Engineer: I have a nanobody design against an HTH cro/C1-type domain-containing protein from Polaribacter.
The target sequence is: MLEKNTIEKPQELSDKVLKKIVERRQELGISQTDLAIKLSMTTSGYFKVEKGESKLDLIRLFEIAEFLNIDAKELF
The starting nanobody is: QVQLQESGGGLVQPGGSLRLSCAASGRSFSDYDMSWFRQAPGKEREFVATASSSGGSTFYADSVQGRFTVSRDNAKNTVYLQMNSLKPEDTAVYYCAIIGKMRSPGGNIYWGQGTQVTVSS

Backbone model:
């Protein structure tokens, strides 16, 4: 049994990753449309990913990190 | 002190070509992305192209895919943008951006001053 105060809930960890992605994208001045194109998604589809309303698989996460020049370990 | 020097802008007829260069000095940028953005009058700055630091990957905005080619020379700390089949819609100030890893010490984004590209008959 995992201790509650040493492990964040999966949703909380996901929200932290998404927040870092949004902040980095905004820092660079890169639009949601630019990322959607890279990921072969509609802009609305990518917008839902950033809001946590759509699933984000691991490969797409690494593609986002590459585009935004994030060392993937910095997301966690 | 880090300095970025852009060159290669100018006036060209539709269908013509230009090659932009951006040389960075003051430190090595081999692990930075080297990117191009542009801003037309009255518009927001938009992404154009990136030469990624990893694996030689390149990325392009849809509007320039197939017409523009980004490349880099790490030994010269230089990024290039070959622009072919230019259209009046490509008229803008073009900026290079040298983009580091998130939380890089000493700053993670360097911007050039911009070079004007004008495509008109």
């Amino acid at each position: 049994m995992l201790e509650k105060n040493t492990i964040e809930k999966p949703q909380e960890l996901s929200d932290k990753v998404l927040k870092k992605i949004v902040e980095r994208r905004q820092e660079l001045g890169i639009s949601q449309t630019d990322l959607a194109i890279k990921l072969s998604m509609t802009t609305s589809g990518y917008f839902k990913v950033e809001k946590g309303e759509s699933k984000l698989d691991l490969i797409r996460l690494f593609e986002i990190a590459e585009f935004l020049n994030i060392d993937a370990k910095e997301l966690f | 002190q880090v300095q970025l020097q852009e060159s290669g802008g100018g006036l060209v007829q539709p269908g013509g070509s230009l090659r932009l260069s951006c040389a960075a000095s003051g430190r090595s940028f081999s692990d930075y992305d080297m990117s191009w953005f542009r801003q037309a009058p009255g518009k927001e700055r938009e992404f154009v192209a990136t030469a990624s630091s990893s694996g030689g990957s390149t990325f392009y905005a849809d509007s320039v895919q197939g017409r523009f080619t980004v490349s880099r020379d790490n030994a010269k700390n230089t990024v290039y943008l070959q622009m072919n089949s230019l259209k009046p819609e490509d008229t803008a100030v073009y900026y290079c951006a040298i983009i580091g890893k998130m939380r890089s010490p000493g700053g993670n984004i360097y911007w050039g001053q911009g070079t004007q590209v004008t495509v008109s008959s």
How does it sit?

Analyst: Every structure and binding outcome here is predicted, and none is measured. Numbering is sequential along each chain, with no antibody scheme. In CDR3, I99 and I109 lean on target L28, M102 lies against target R24, I70 and E74, and residues 99 to 102 hydrogen-bond to the target's loop residue N69. D33 in CDR1 also touches N69. In CDR2, S57 bonds to target E66, and F59 covers target K38, E66 and F67. Framework F37 and F47 meet target I30 and F67, respectively.

Engineer: Does the variant with Y32K, I99F and R103D hold onto the target as well as the start?

Analyst: No, it is predicted to hold less well, and no reliable pose emerges. Y32 in CDR1 has no steady contact, I99 rests on target L28, and R103 in CDR3 sits near the like-charged target K20. Aspartate should relieve that repulsion, while phenylalanine might crowd L28, but the effects can't be separated.

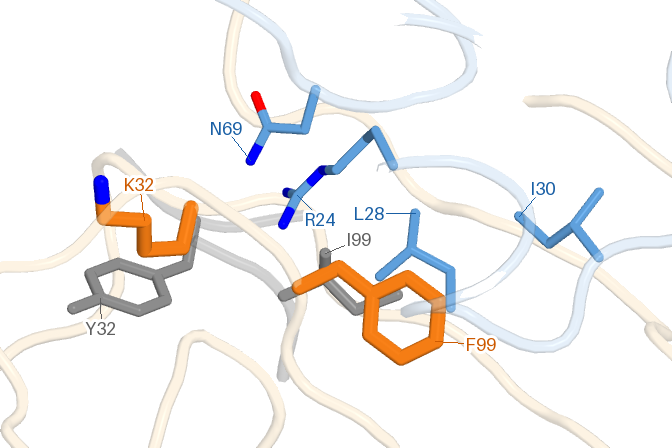
I99F and Y32K laid onto the earlier pose near target R24, L28, I30 and N69, with old side chains gray, new ones orange and target residues blue. Throughout, dashed lines are the polar contacts of just the one model drawn; only those that persist from model to model count as bonds in the text.

Engineer: What is the expected affinity change for K101Y?

Analyst: A decrease. This CDR3 lysine touches and hydrogen-bonds to target N69, and with tyrosine the model finds no dependable pose. A rigid ring may fit that loop less readily than a flexible chain.

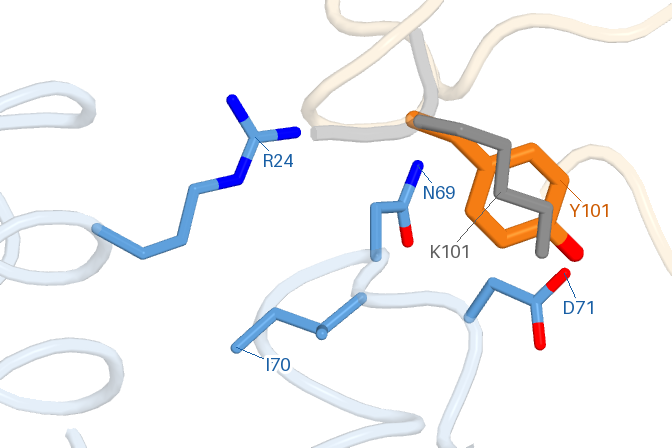
K101Y beside target R24, N69, I70 and D71.

Engineer: I only have budget for variants that improve binding. Does D33N with S52T and M102L qualify?

Analyst: It qualifies; predicted binding rises greatly, making this the best design so far. D33 only touches target N69, whereas N33 also bonds to the backbone of target E66 and F67, plausibly because an amide can donate hydrogen bonds to carbonyls. In CDR2, S52 grazes target E66, while T52 rests against it and bonds to it, and S54 gains a bond there too. L102 keeps methionine's contacts with target R24, I70 and N69 but gives up E74. The three mutations share the credit.

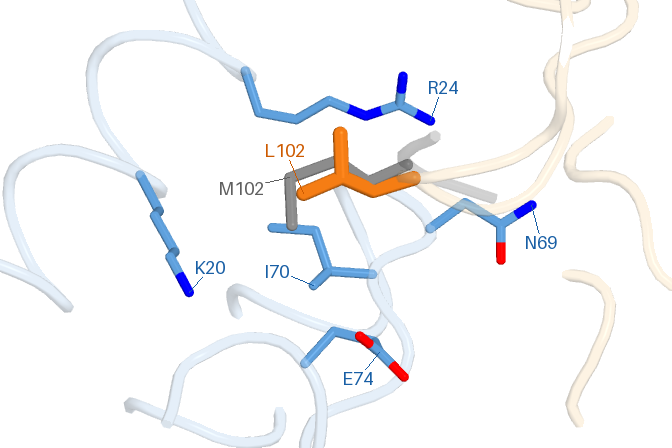
M102L among target K20, R24, N69, I70 and E74.

Engineer: With Y32R, S53G and R103F added, does it still hold on as well?

Analyst: No, far less well in the prediction, with no trustworthy pose. Y32 and CDR2's S53 only brush target N69, but R103 now has a salt bridge to target E74 that phenylalanine cannot make. That is one possible cause among the three changes.

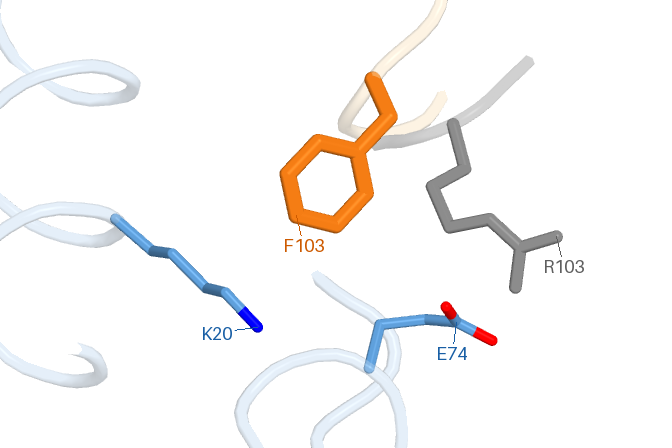
R103F near target K20 and E74.

Engineer: What affinity change is expected from N33L, F59I and K101L?

Analyst: A large decrease. L33 reaches target L28 but loses asparagine's bonds to the target backbone. I59 keeps target K38 and F67 and adds I30, while L101 spreads over target N69, I70 and D71 without lysine's hydrogen bond. Binder F47 and T50 come off target F67. The new greasy contacts apparently don't repay what is lost.

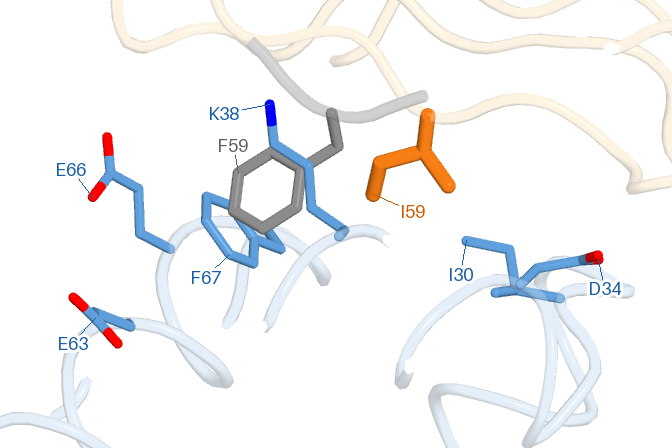
F59I amid target I30, D34, K38, E63, E66 and F67.

Engineer: Does F59T earn a place in my budget?

Analyst: It doesn't; predicted binding goes down. T59 still touches target K38 but no longer reaches F67. The pose shifts, taking binder F37 off target L28 and binder F47 off target I30. The large ring probably helps seat this hydrophobic face.

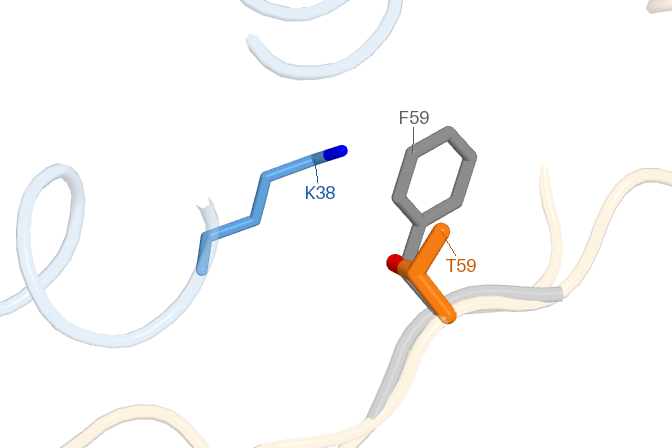
F59T near target K38, with the old binder laid onto the new pose.

Engineer: Does the S57N variant hold on as well as the best design so far?

Analyst: Yes, and even better by the prediction, so it takes over. Serine in this CDR2 position bonds to target E66, and asparagine keeps that bond while adding target K38. Its amide both donates and accepts hydrogen bonds, which likely suits a spot between opposite charges. The gain comes despite binder R103 losing its salt bridge to target E74.

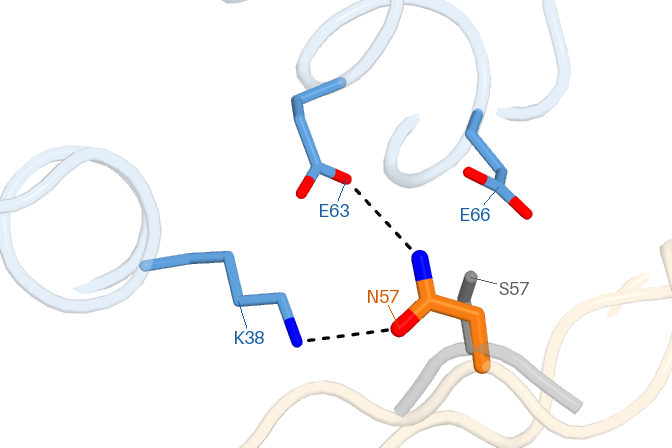
S57N beside target K38, E63 and E66.

Engineer: What is the expected change for S54G, L102G and G106E together?

Analyst: A decrease in affinity. G54 loses serine's bond to target E66. G102 keeps the backbone bond to target N69 but has no side chain to lay against target R24 and I70. Position 106 in CDR3 has no steady contact either way, so the two lost side chains are the likelier causes.

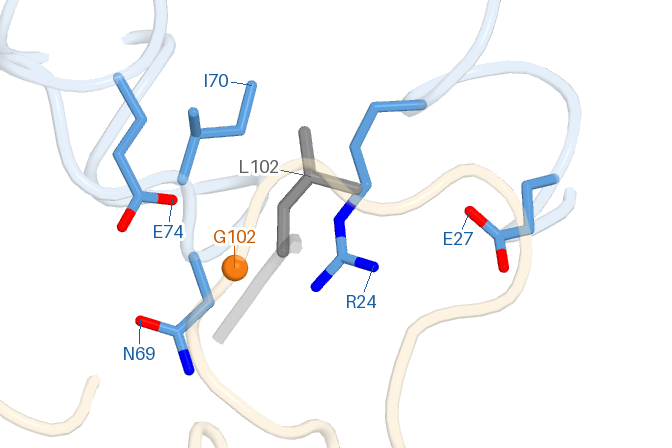
L102G near target R24, E27, N69, I70 and E74.

Engineer: Does N33D with I109N qualify as an improvement?

Analyst: It doesn't; predicted binding falls sharply, and no pose is convincing. Aspartate lacks the donor group for N33's bonds to the backbone of target E66 and F67. Asparagine at 109 replaces a hydrophobic side chain lying against target E27 and L28. Either could matter.

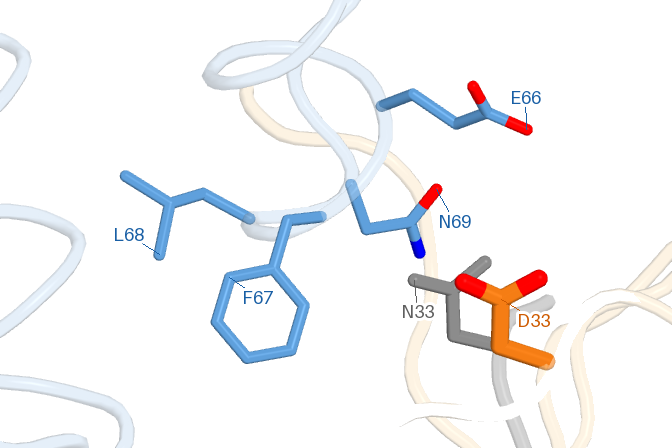
N33D beside target E66, F67, L68 and N69.

Engineer: Does the variant with D31G, S54I and G100A keep its grip?

Analyst: No, the modelled grip is much weaker. G31 in CDR1 retains aspartate's backbone bond to target N69, and A100 in CDR3 adds one to N69 while keeping glycine's to target R24. But I54 loses serine's bond to target E66, binder N33 loses its bond to target F67, and the framework slips off target L28 and I30. The loss seems spread across the interface, with no single mutation clearly responsible.

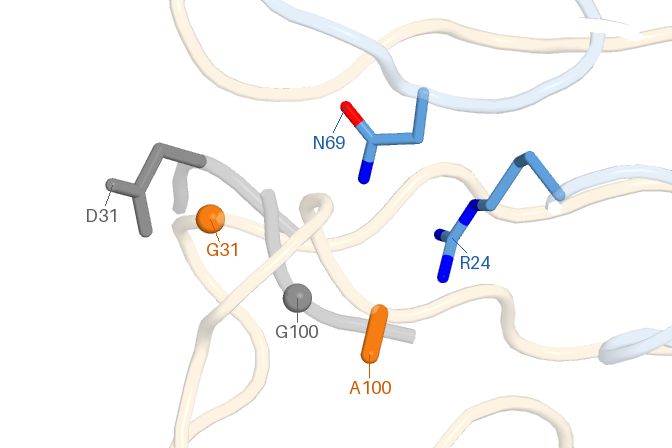
G100A and D31G near target R24 and N69.

Engineer: What affinity change is expected for D31S alone?

Analyst: None to speak of, so D31 stays. Both residues bond to target N69 through their backbone, which probably explains why the side chain matters little.

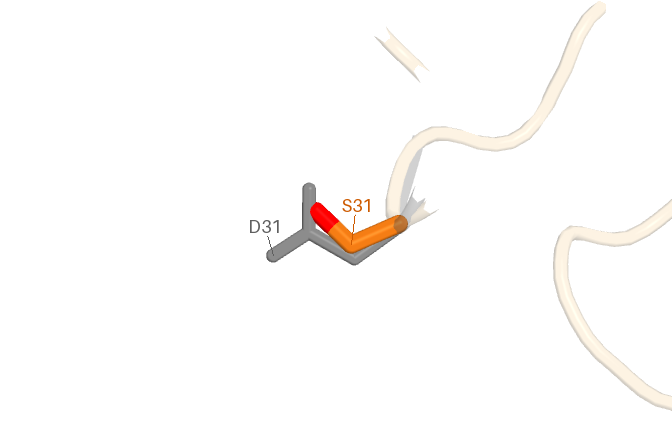
D31S, with no target residue close enough to be drawn.

Engineer: Is T52V with K101R worth my budget?

Analyst: No, predicted binding drops a long way. Valine has threonine's shape and still touches target E66, but it has no hydroxyl to bond with it. R101 loses lysine's bond to target N69 and only skims the surface. Binder S54 also lets go of E66, and binder N57 of target K38, suggesting that the CDR2 bonds support one another.

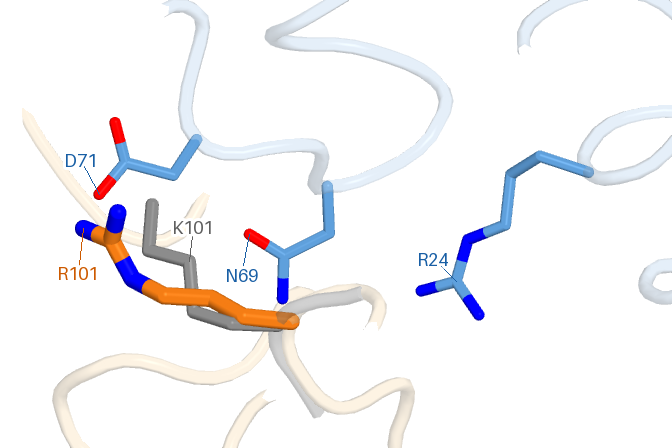
K101R near target R24, N69 and D71.

Engineer: With P105S and G107S, does it hold on as well as before?

Analyst: Yes, it is predicted to hold better, and it becomes the best design so far. Neither CDR3 position has a steady contact beforehand. S105 still has none, but S107 hydrogen-bonds to target R24. Binder K101 and L102 now reach target D71, and the backbone of binder S104 bonds to target E74. The loop may settle closer, though I can't divide the credit between the serines.

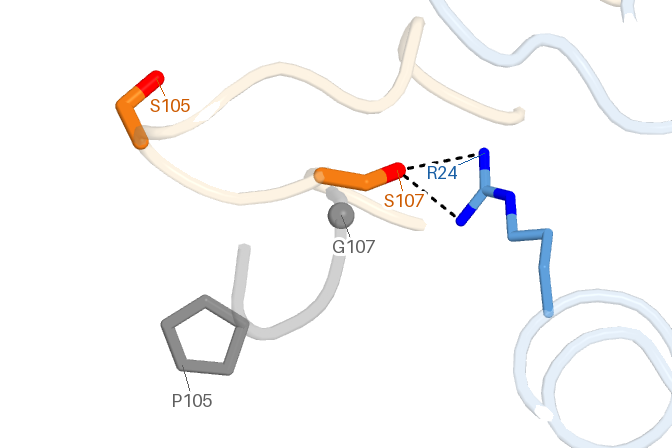
G107S and P105S, shown with target R24.

Engineer: What is the expected affinity change for L102N?

Analyst: A decrease. Asparagine still touches target R24 and I70 and keeps the backbone bond to N69, but the one to D71 disappears. A polar amide is probably a poorer partner than leucine for isoleucine and the hydrocarbon stem of arginine.

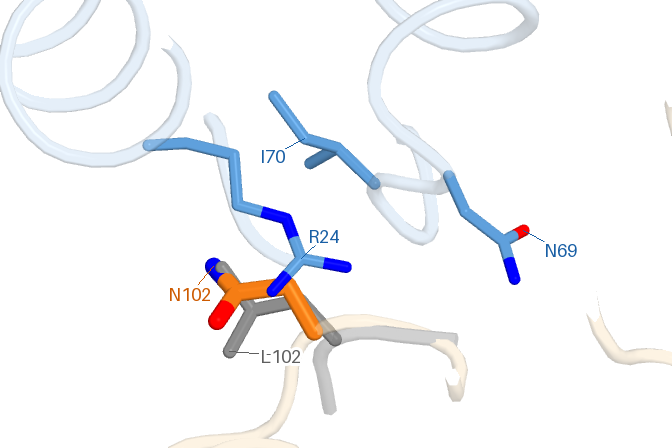
L102N against target R24, N69 and I70.

Engineer: Does T52L with L102D make the cut?

Analyst: It doesn't; computed binding goes far down. T52 by now just rests against target E66. The larger leucine also reaches F67, and binder N57 loses its bonds to target K38 and E66, perhaps through crowding. D102 loses the backbone bond to target D71 and brings a negative charge close to target E27.

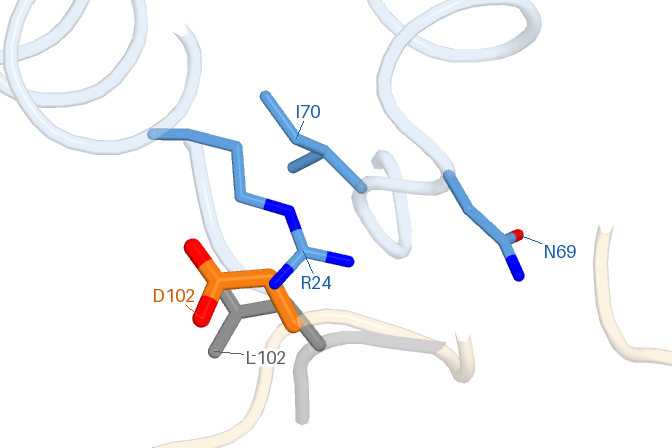
L102D next to target R24, N69 and I70.

Engineer: Does N33L on its own hold on as well as the best design so far?

Analyst: No, it is predicted to hold far less well. Leucine touches target L28 and N69 but cannot bond to the backbone of E66 and F67, and binder F47 leaves target D34 and F67. Since the side chains are similar in size, this points to the amide's hydrogen bonds as an anchor.

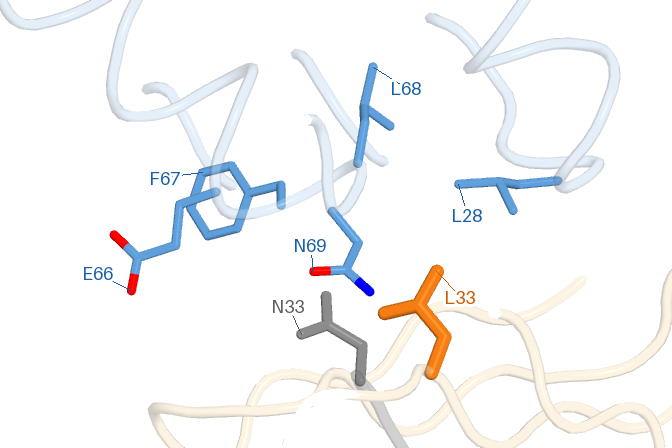
N33L among target L28, E66, F67, L68 and N69.

Engineer: What change should I expect from K101R, L102Y and S104R?

Analyst: A decrease in predicted affinity. This time R101 keeps lysine's contacts with target N69 and D71, and Y102 keeps all of leucine's. R104 in CDR3 adds a salt bridge to target E74 but sits near the positive target K20. That repulsion may count, but the contacts don't clearly explain the result.

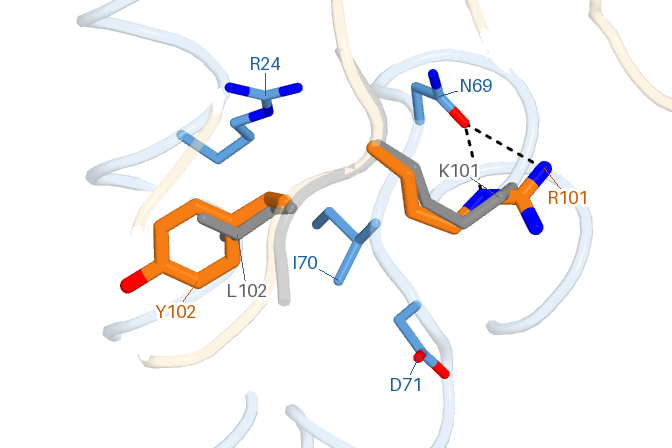
L102Y and K101R beside target R24, N69, I70 and D71.

Engineer: Would N33I, N57R and K101P qualify for the budget?

Analyst: They wouldn't; predicted binding falls steeply. I33 touches target N69 but loses the bonds to the target backbone. R57 forms a salt bridge with target E66, yet puts a positive charge beside K38, to which asparagine bonds. P101 loses lysine's hold on target N69 and D71. All three plausibly contribute.

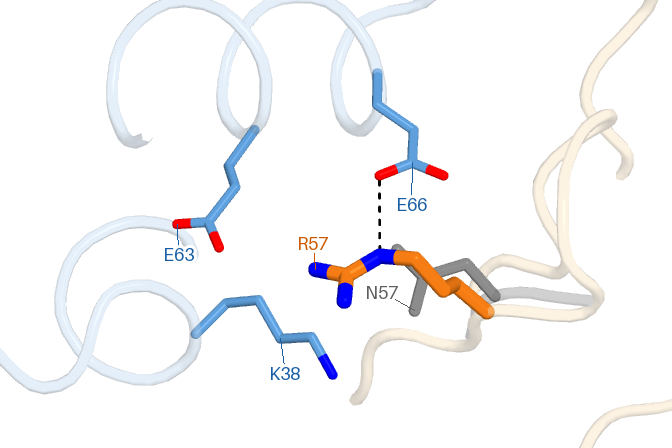
N57R near target K38, E63 and E66.

Engineer: Does the variant with N33D, F59D and I109F still hold on as well?

Analyst: No, it is expected to hold far less well, and the model can't place it with confidence. It gives up the amide at 33, replaces the ring against target K38 and F67 with a charge, and enlarges the residue against target E27 and L28. Without a pose, I can't apportion the loss.

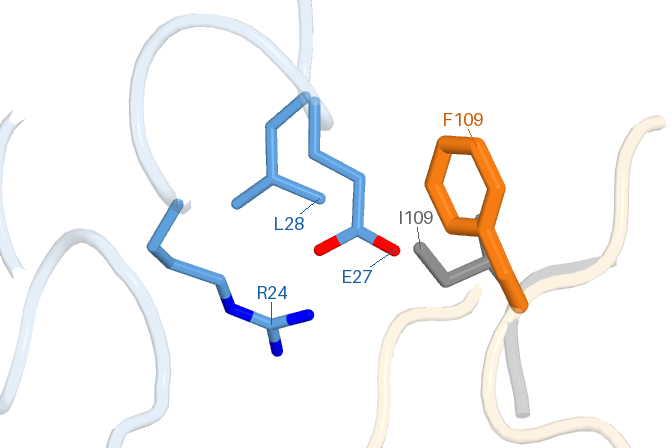
I109F laid onto the earlier pose near target R24, E27 and L28.

Engineer: Which design comes out best overall?

Analyst: The one carrying D33N, S52T, S57N, M102L, P105S and G107S. It is predicted to bind far better than the start, with a confidently modelled interface.
Its sequence is: QVQLQESGGGLVQPGGSLRLSCAASGRSFSDYNMSWFRQAPGKEREFVATATSSGGNTFYADSVQGRFTVSRDNAKNTVYLQMNSLKPEDTAVYYCAIIGKLRSSGSNIYWGQGTQVTVSS

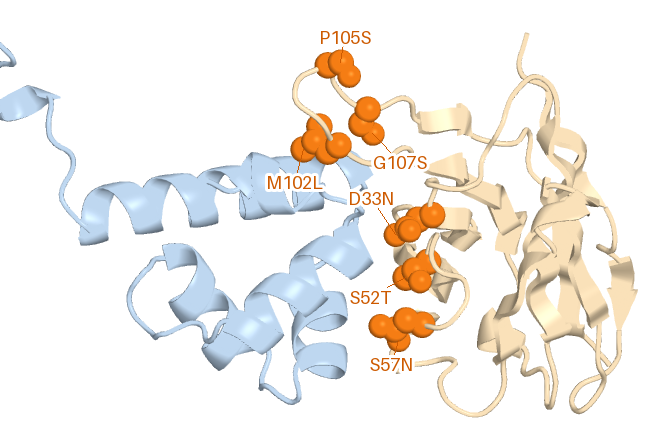
The whole final complex, with the target pale blue, the binder pale orange and the side chains that differ from the start as orange spheres.

Engineer: So what does this target want from a binder?

Analyst: The predictions favor well-placed, neutral hydrogen-bonding groups beside a hydrophobic face. Binder position 33 wants asparagine for the backbone of target E66 and F67, and 57 wants asparagine to bridge target K38 and E66. Threonine at 52 and serine at 54 also accompany the better designs. F59 should stay large enough to reach target F67, while F37, F47, I99 and I109 cover the patch formed by target L28, I30 and F67.

In CDR3, the predictions favor a backbone running along target N69 to D71, with lysine at 101, leucine against target R24 and I70 at 102, and serines at 105 and 107, the latter bonding to R24.

They argue against leucine at 33, threonine at 59, tyrosine at 101 and asparagine at 102, each of which lowers predicted binding on its own. More tentatively, since the evidence comes from combined mutations, avoid charges that land beside like charges at target K20, E27 or K38, even when a salt bridge comes with them.